# Editing a nanobody against the galactanase GanB

The target is arabinogalactan endo-beta-1,4-galactanase (GanB) from Cellvibrio japonicus.

Target sequence: NTGVADNTPFYVGADLSYVNEMESCGATYRDQGKKVDPFQLFADKGADLVRVRLWHNATWTKYSDLKDVSKTLKRAKNAGMKTLLDFHYSDTWTDPEKQFIPKAWAHITDTKELAKALYDYTTDTLASLDQQQLLPNLVQVGNETNIEILQAEDTLVHGIPNWQRNATLLNSGVNAVRDYSKKTGKPIQVVLHIAQPENALWWFKQAKENGVIDYDVIGLSYYPQWSEYSLPQLPDAIAELQNTYHKPVMIVETAYPWTLHNFDQAGNVLGEKAVQPEFPASPRGQLTYLLTLTQLVKSAGGMGVIYWEPAWVSTRCRTLWGKGSHWENASFFDATRKNNALPAFLFFKADYQASAQAE

Starting nanobody, numbered sequentially rather than by an antibody scheme: EVQLVESGGGLVQPGGSLTLSCAASGFTVDHQWLAWYRQAPGKKRELVAGIYSGGKTYYMDSVKGRFTISRDNAKNSVYLQMNSLRAEDTAVYYCAQERYARYGYDTHQHWGQGTLVTVSS

Structure prediction before any mutation:
């Protein structure tokens, strides 16, 4: 009952930043009891986009550096999936409350010099990946950039960014991607990423007022626990963003627990408070959440949904967060069945309907 | 440096009212997720009321209809209006900046020092 075919791509994807590390820690992934390559499994189940984070030079880990990211991108490409490279522009996690400048740039106090460092790093990274035939289809210029980017660790700047500085830095990253795409003739879409719809409504207004306009996609983290927008209300925020800025919205992060049980000593981020009344913390509840969210995004004219770290399983190795995983109860793999695939994988191939045209 | 300073506590009769204030410095309260918590002696600290970055408010069941949280961006402050006070509302009240809980390192809520509310005849 569709009137007009929609030629705009709609992505169903996964952030797979942890897979290489988990495998080096001995993790295996299974489907129907058989050991599988997780990248091939996601592709076979219908995933079409892999997101991967990149840290500048995180000395506390040997992962999420350019070498590790290149391996992830190659595995995704070999499985036939498109890729999104998520620059954090930091030596560690960036999030709505933490945007620490990389150590290598800590001496730079002049905004124009810092903008040049960001530009050059972005360009050099893209060139290095391109040389390997791994140029991403999309690039995030920053991750959850709710606060001003590239902050000194001893300076806490919360709330309203210094937009003269912030816009200069953001536009420098955007321009690096645009210039590279133009020079090479290879299209790359630019994503700006804000956590939670209510924050994006405010942030993108500020960004527009300060000359940050040359991007392609509004990226959102959506976790119902941390948003004032309930799942049924989410389409209203998506519509407002798209109507105001004429950019499609993509959910670049979401997750939902398939159990409240903890399988290791690392406490899980998504606990009882993450559970919504309509979706029990069960394998079917996780799937139903994803089906519902993704249909709402598609109906609102959004660009896609990416699940965050569905392969971050429990292992005996230590990560930054200690021994184990803070996310195994939100993964797509059943810790009680040797990481056998959970029903949530069905969300990739479900038949999602675009908005029907009025009669 | 982020600081939250609570004030307005005191002794009040059952059925009475108090307004608690939380003055913020080192950040703006505009578009921030802020909350009031309380802790009675020997009990766990519990959420009382919160206000999301977009302005939507929420309350624990026992205070709903009696307490109101609000934000004043011009004064960089958050308030808790407490009406129809009961003896069980006696506690130290804390203002806090809520954080998106994505642990992988020690993530720390910013708390004030607290203000004592005593409801006694």
């Amino acid at each position: 009952n569709t009137g007009v075919a929609d030629n705009t791509p709609f992505y169903v994807g996964a952030d797979l930043s942890y897979v290489n590390e988990m495998e080096s820690c001995g993790a295996t992934y299974r489907d129907q009891g058989k050991k599988v390559d997780p990248f091939q499994l996601f592709a076979d189940k219908g995933a079409d986009l892999v997101r991967v984070r990149l840290w500048h030079n995180a000395t506390w880990t040997k992962y999420s550096d350019l070498k590790d990211v290149s391996k992830t991108l190659k595995r995704a490409k070999n499985a036939g999936m498109k890729t999104l490279l998520d620059f954090h522009y930091s030596d560690t996690w960036t999030d709505p409350e933490k945007q620490f400048i990389p150590k290598a740039w800590a001496h730079i106090t002049d905004t124009k010099e810092l903008a040049k460092a960001l530009y050059d790093y972005t360009t050099d990274t893209l060139a290095s990946l391109d040389q390997q035939q791994l140029l991403p289809n999309l690039v995030q210029v920053g991750n959850e950039t709710n606060i001003e980017i590239l902050q000194a660790e001893d300076t806490l700047v919360h709330g309203i960014p210094n937009w003269q500085r912030n816009a200069t830095l953001l536009n420098s990253g955007v321009n690096a991607v645009r210039d590279y795409s133009k020079k090479t003739g290879k299209p790359i879409q630019v994503v700006l990423h804000i956590a939670q719809p209510e924050n994006a409504l405010w942030w993108f207004k500020q960004a527009k007022e300060n000359g940050v306009i040359d991007y392609d996609v509004i990226g959102l983290s959506y976790y119902p626990q941390w948003s004032e927008y309930s799942l049924p209300q989410l389409p209203d925020a998506i519509a407002e963003l798209q109507n105001t800025y004429h950019k499609p919205v993509m959910i670049v992060e979401t997750a939902y627990p398939w159990t409240l049980h903890n399988f290791d000593q690392a406490g899980n981020v998504l606990g009882e408070k993450a559970v919504q009344p309509e979706f029990p913390a069960s394998p079917r509840g996780q799937l139903t959440y994803l089906l519902t969210l993704t249909q709402l995004v598609k109906s609102a004219g959004g660009m896609g949904v990416i699940y965050w770290e569905p392969a971050w399983v429990s292992t005996r190795c230590r990560t930054l967060w200690g021994k184990g995983s803070h996310w195994e109860n939100a993964s797509f793999f059943d810790a009680t069945r040797k990481n056998n695939a959970l029903p949530a994988f069905l969300f990739f191939k479900a038949d999602y309907q675009a908005s029907a045209q009025a009669e | 440096e982020v600081q939250l300073v609570e004030s307005g506590g005191g002794l009040v009769q059952p059925g009475g009212s108090l307004t608690l204030s939380c003055a913020a410095s080192g950040f703006t309260v505009d578009h921030q997720w802020l909350a009031w918590y309380r802790q009675a002696p020997g009990k766990k600290r519990e959420l009382v009321a919160g206000i999301y970055s977009g302005g939507k408010t929420y309350y624990m069941d026992s205070v709903k209809g009696r307490f109101t949280i609000s934000r004043d961006n011009a004064k960089n402050s958050v308030y808790l209006q407490m009406n129809s006070l009961r003896a069980e509302d006696t506690a130290v009240y804390y203002c806090a900046q809520e954080r998106y809980a994505r642990y992988g390192y020690d993530t720390h809520q910013h708390w004030g020092q607290g203000t004592l509310v005593t409801v006694s005849s």

All structures and effects on binding described here are computed predictions, not measurements.

## 1. R99N

R99, in the binder's CDR3 loop, rests against the target's E97 and forms a salt bridge with it. R99N substitutes a shorter, neutral amide.

The variant's predicted grip on the target is looser than before, so the starting sequence remains the working design. No reliable pose emerges to show new contacts. Losing the charge pair is one possible cause, but asparagine may simply fit this spot poorly.

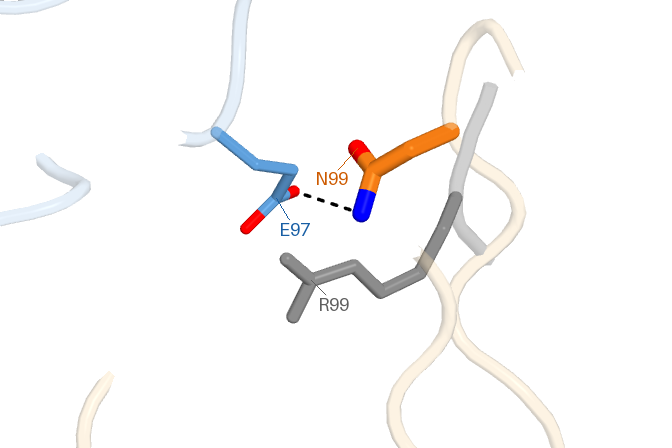
R99N beside target E97, with the old side chain in gray, the new one in orange and the target in blue. The close-ups each come from a single predicted structure, whose polar contacts are dashed; only those that persist from model to model count as bonds in the text.

## 2. R99T

R99T replaces the same arginine, the partner of target E97, with a small, branched side chain bearing a hydroxyl.

According to the prediction, this variant binds better, and it becomes the working design. T99 still lies against target E97 and now hydrogen bonds to it. Elsewhere, binder Y100 gains contact with target N199, while binder Y105 loses its hydrogen bond to target D95. The salt bridge is evidently dispensable. Since threonine and asparagine are both neutral, shape and hydrogen bond geometry probably separate them.

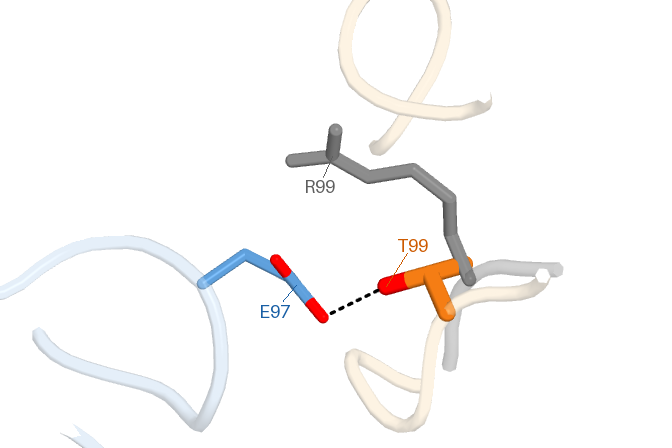
R99T and the target's E97.

## 3. Q97T and T99K

Two CDR3 edits come together. The binder's Q97 has no steady contact with the target, while T99 touches and hydrogen bonds to target E97.

The predicted verdict is a greatly impaired binder, and neither edit is kept. The variant cannot be placed with confidence. Lysine may undo threonine's compact fit, but its effect cannot be separated from that of Q97T.

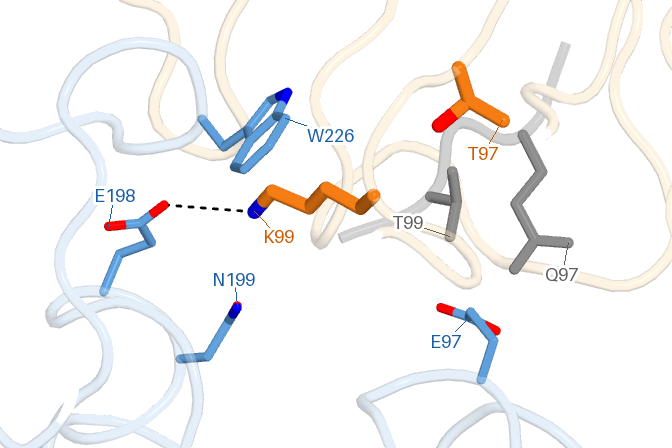
Q97T and T99K, with target E97, E198, N199 and W226.

## 4. Y52T and Q97H

The binder's Y52, in CDR2, lies against the target loop residues S227 and E228. It shrinks to threonine, while binder Q97, still without a steady partner, becomes histidine.

With these edits, the binder is predicted to hold the target far less firmly, and both are dropped. There is no dependable pose to inspect. Removing the tyrosine's broad surface is a plausible cost, though the histidine may also contribute.

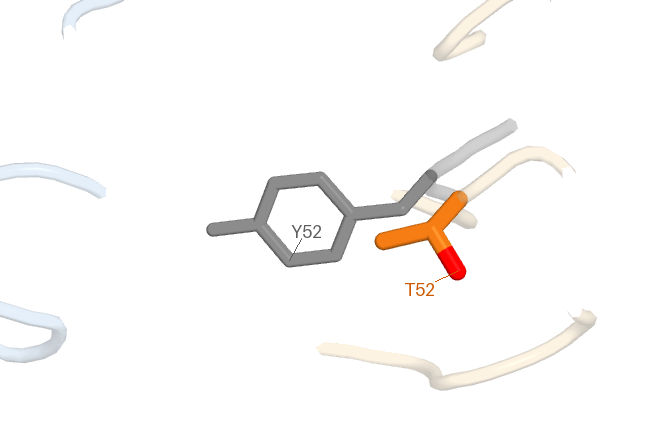
Y52T, with the old binder laid onto the new pose and no target residue near enough to draw.

## 5. Q97R and H108Y

In CDR3, the unengaged Q97 becomes arginine. The binder's H108, which touches target K98, becomes tyrosine.

This binder should bind more avidly, by the prediction, and both edits join T99 in the working design. R97 forms a salt bridge with target E97, and Y108 lies across both E97 and K98 of the target. Arginine's reach and charge suit an acidic neighbor, while tyrosine offers a larger ring than histidine. Either edit, or both, could account for the gain.

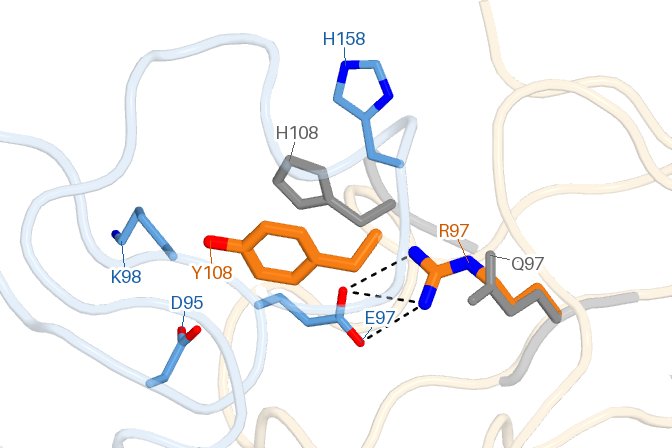
Q97R and H108Y, with target D95, E97, K98 and H158.

## 6. E98Y

The binder's E98 sits between R97 and T99 in CDR3 and only grazes target E97. E98Y trades its negative charge for a bulky ring.

Following this edit, the binder is expected to bind much less tightly, so E98 stays. No clear pose emerges, and such a faint contact does not explain the loss. The glutamate may help hold CDR3 in shape.

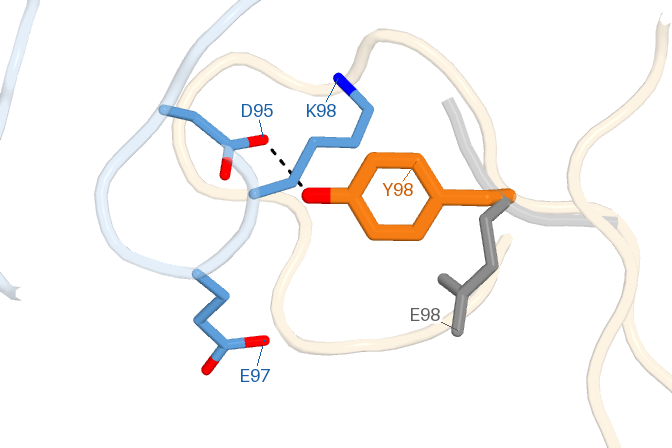
E98Y, with the old binder overlaid on the new pose and target D95, E97 and K98 shown.

## 7. W33M

W33, in the binder's CDR1, presses against the target's W226. Methionine keeps the position hydrophobic but has no ring.

The variant's modelled grip is far looser, and the working design keeps W33. Where methionine would sit is uncertain. A flexible chain probably cannot replace the broad, rigid surface that one tryptophan offers another.

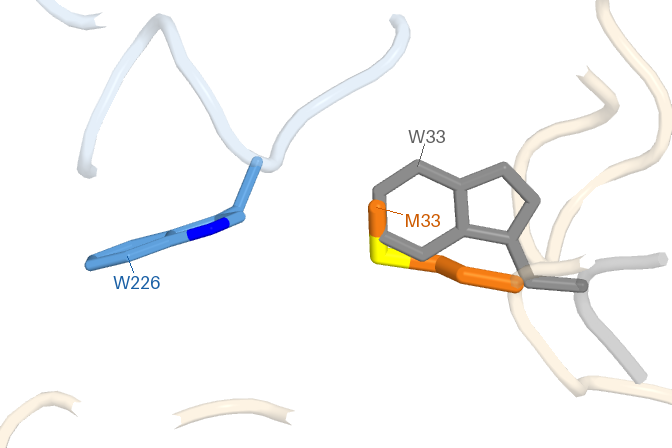
W33M and the target's W226.

## 8. G55S

The binder's G55, in CDR2, just brushes target E228. G55S adds a small polar side chain.

The prediction has this variant binding much worse than the working design, and it is set aside without a trustworthy pose. The old contact explains little. Glycine allows backbone angles that other residues resist, so serine might distort the turn from which binder G54 and K56 reach target E228.

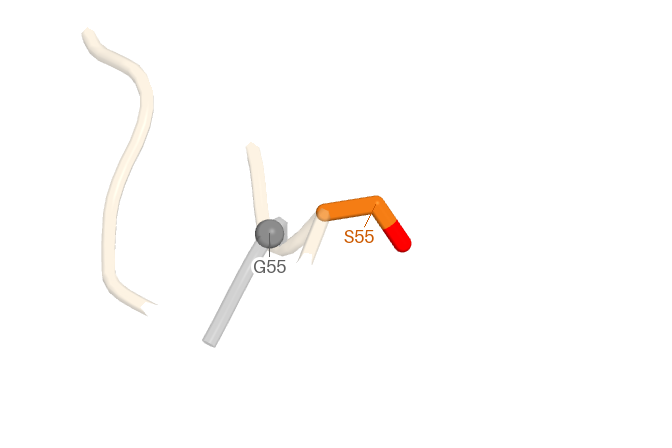
G55S, with the old binder laid onto the new pose and no target residue close enough to show.

## 9. K56Q

K56, next along CDR2, lies against target E228 and hydrogen bonds to its backbone. Glutamine can also donate hydrogen bonds, but is shorter and uncharged.

The computed verdict is a much weaker binder, so K56 is retained. The variant finds no convincing placement. Lysine's reach may be needed for the backbone bond, and its charge probably suits the acidic E228.

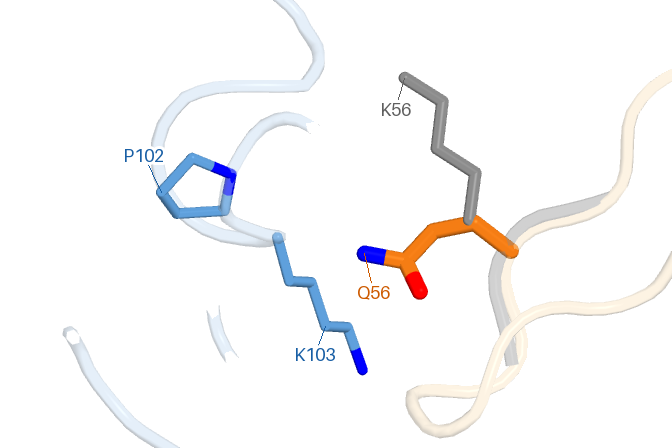
K56Q, with the old binder overlaid on the new pose and target P102 and K103 shown.

## 10. Y103Q

Y103, in the binder's CDR3, nestles against target V269, W321 and H326. Y103Q replaces its ring with a flexible polar side chain.

With Y103Q, the modelled binder holds the target far less firmly, and the edit is discarded. Its new contacts cannot be read reliably. The likely cost is the loss of an aromatic surface well matched to a valine and two target rings.

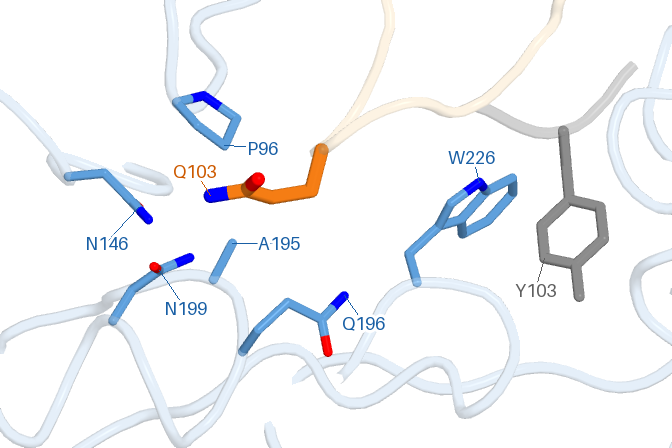
Y103Q, with the old binder laid onto the new pose alongside target P96, N146, A195, Q196, N199 and W226.

## 11. A101S

The binder's A101, in CDR3, touches two acidic target residues, D95 and E97. Serine adds a hydroxyl with little extra bulk.

The binder with A101S is expected to bind more avidly, and the edit enters the working design. S101 keeps the contact with target E97 and hydrogen bonds to target D95. A small donor probably suits these carboxylates better than a methyl group does.

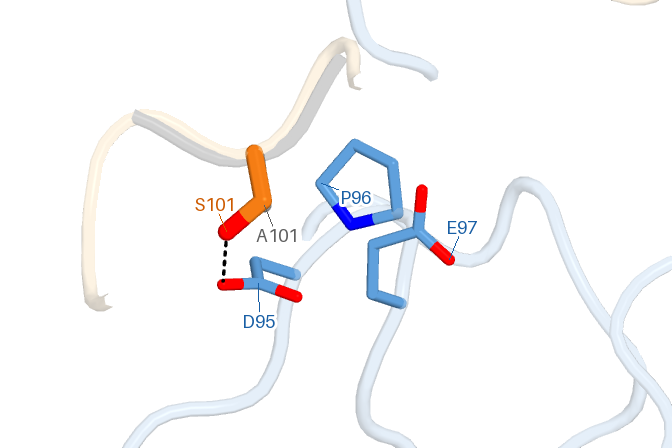
A101S with target D95, P96 and E97.

## 12. Y52K

The binder's Y52, resting on target S227 and E228, now changes on its own. Lysine replaces the ring with a positively charged chain.

Following Y52K, predicted binding is far less tight, so tyrosine stays. No well-defined pose supports a new charge pair with target E228. The ring's packing seems to matter more than an opposite charge, a reading that also fits the variant containing Y52T.

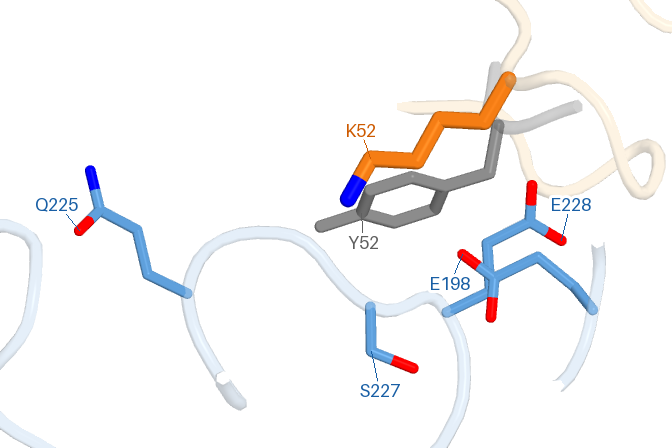
Y52K with target E198, Q225, S227 and E228.

## 13. Y108R

The binder's Y108, in CDR3, covers target E97 and K98. Y108R puts a long, positive side chain beside this acidic and basic pair.

The predicted grip is much looser than before, and Y108 is kept. R108 touches target E97, K98 and L156, and hydrogen bonds to the backbones of E97 and L156. Binder V2 and Y103 pick up contacts with target V157 and W312 respectively, and binder Y105 regains its bond to target D95.

However, binder T99 loses its hydrogen bond to target E97, binder S101 loses its packing there, and binder Y100 comes away from target W226. These losses may outweigh the gains, which suggests that added contacts need not mean a better fit.

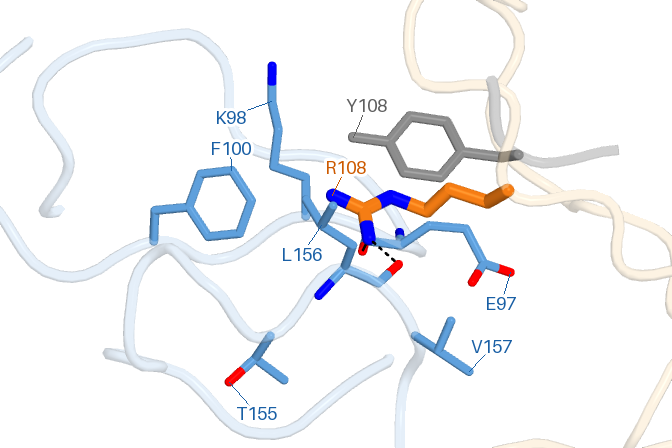
Y108R with target E97, K98, F100, T155, L156 and V157.

## 14. K56Y

In the working design, CDR2's K56 lies against target E228, bonds to its backbone and also hydrogen bonds to target Q233. K56Y substitutes a neutral aromatic side chain.

According to the prediction, the variant binds far worse, and it is not carried forward. Its pose is unresolved. With glutamine and tyrosine both faring poorly, lysine's combination of length, flexibility and charge appears to matter.

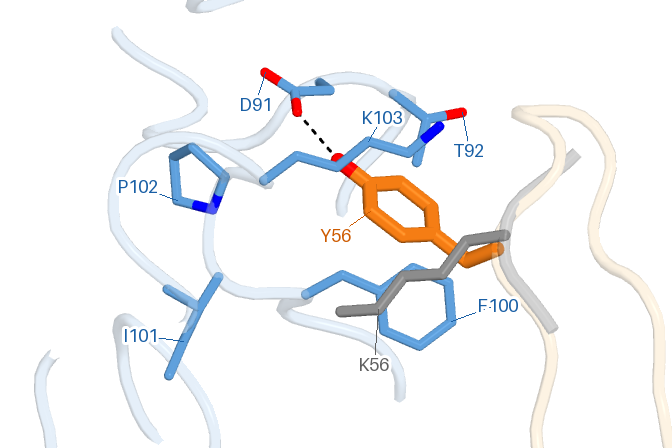
K56Y, with the old binder overlaid on the new pose and target D91, T92, F100, I101, P102 and K103 shown.

## What this target wants from a binder

The best design overall is variant 11, carrying Q97R, R99T, A101S and H108Y. It is predicted to bind far better than the start, with moderate confidence in the modelled interface.

Final sequence: EVQLVESGGGLVQPGGSLTLSCAASGFTVDHQWLAWYRQAPGKKRELVAGIYSGGKTYYMDSVKGRFTISRDNAKNSVYLQMNSLRAEDTAVYYCARETYSRYGYDTYQHWGQGTLVTVSS

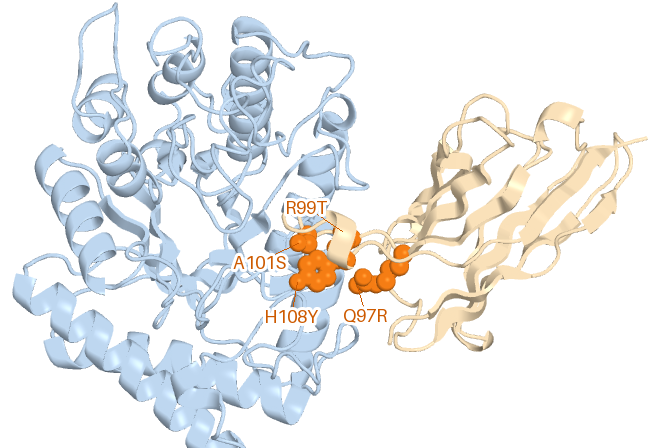
The whole final complex, with the target in pale blue, the binder in pale orange and side chains that differ from the start as orange spheres.

Along the target loop from D95 to K98, the predictions favor small hydroxyl side chains at binder positions 99 and 101. They also favor arginine at binder position 97 with tyrosine at 108, edits that were introduced only as a pair.

Binder aromatics appear to carry much of the remaining interface: W33 against target W226, Y52 against S227 and E228, and Y103 against W321. Near target E228, the predictions prefer the binder's G55 and K56.

Other modelled contacts were never tested by an edit. Binder R102 forms salt bridges with target E144 and E253, and binder Y100 spans target P96, Q196, E198, N199 and W226. Binder H31, S53 and G54 hydrogen bond to target W202, N199 and E228 respectively.

The predictions argue against removing the binder's interface rings, or adding positive charge merely because a target acid is nearby. They also counsel care at binder G55 and E98, which hardly touch the target yet appear costly to replace.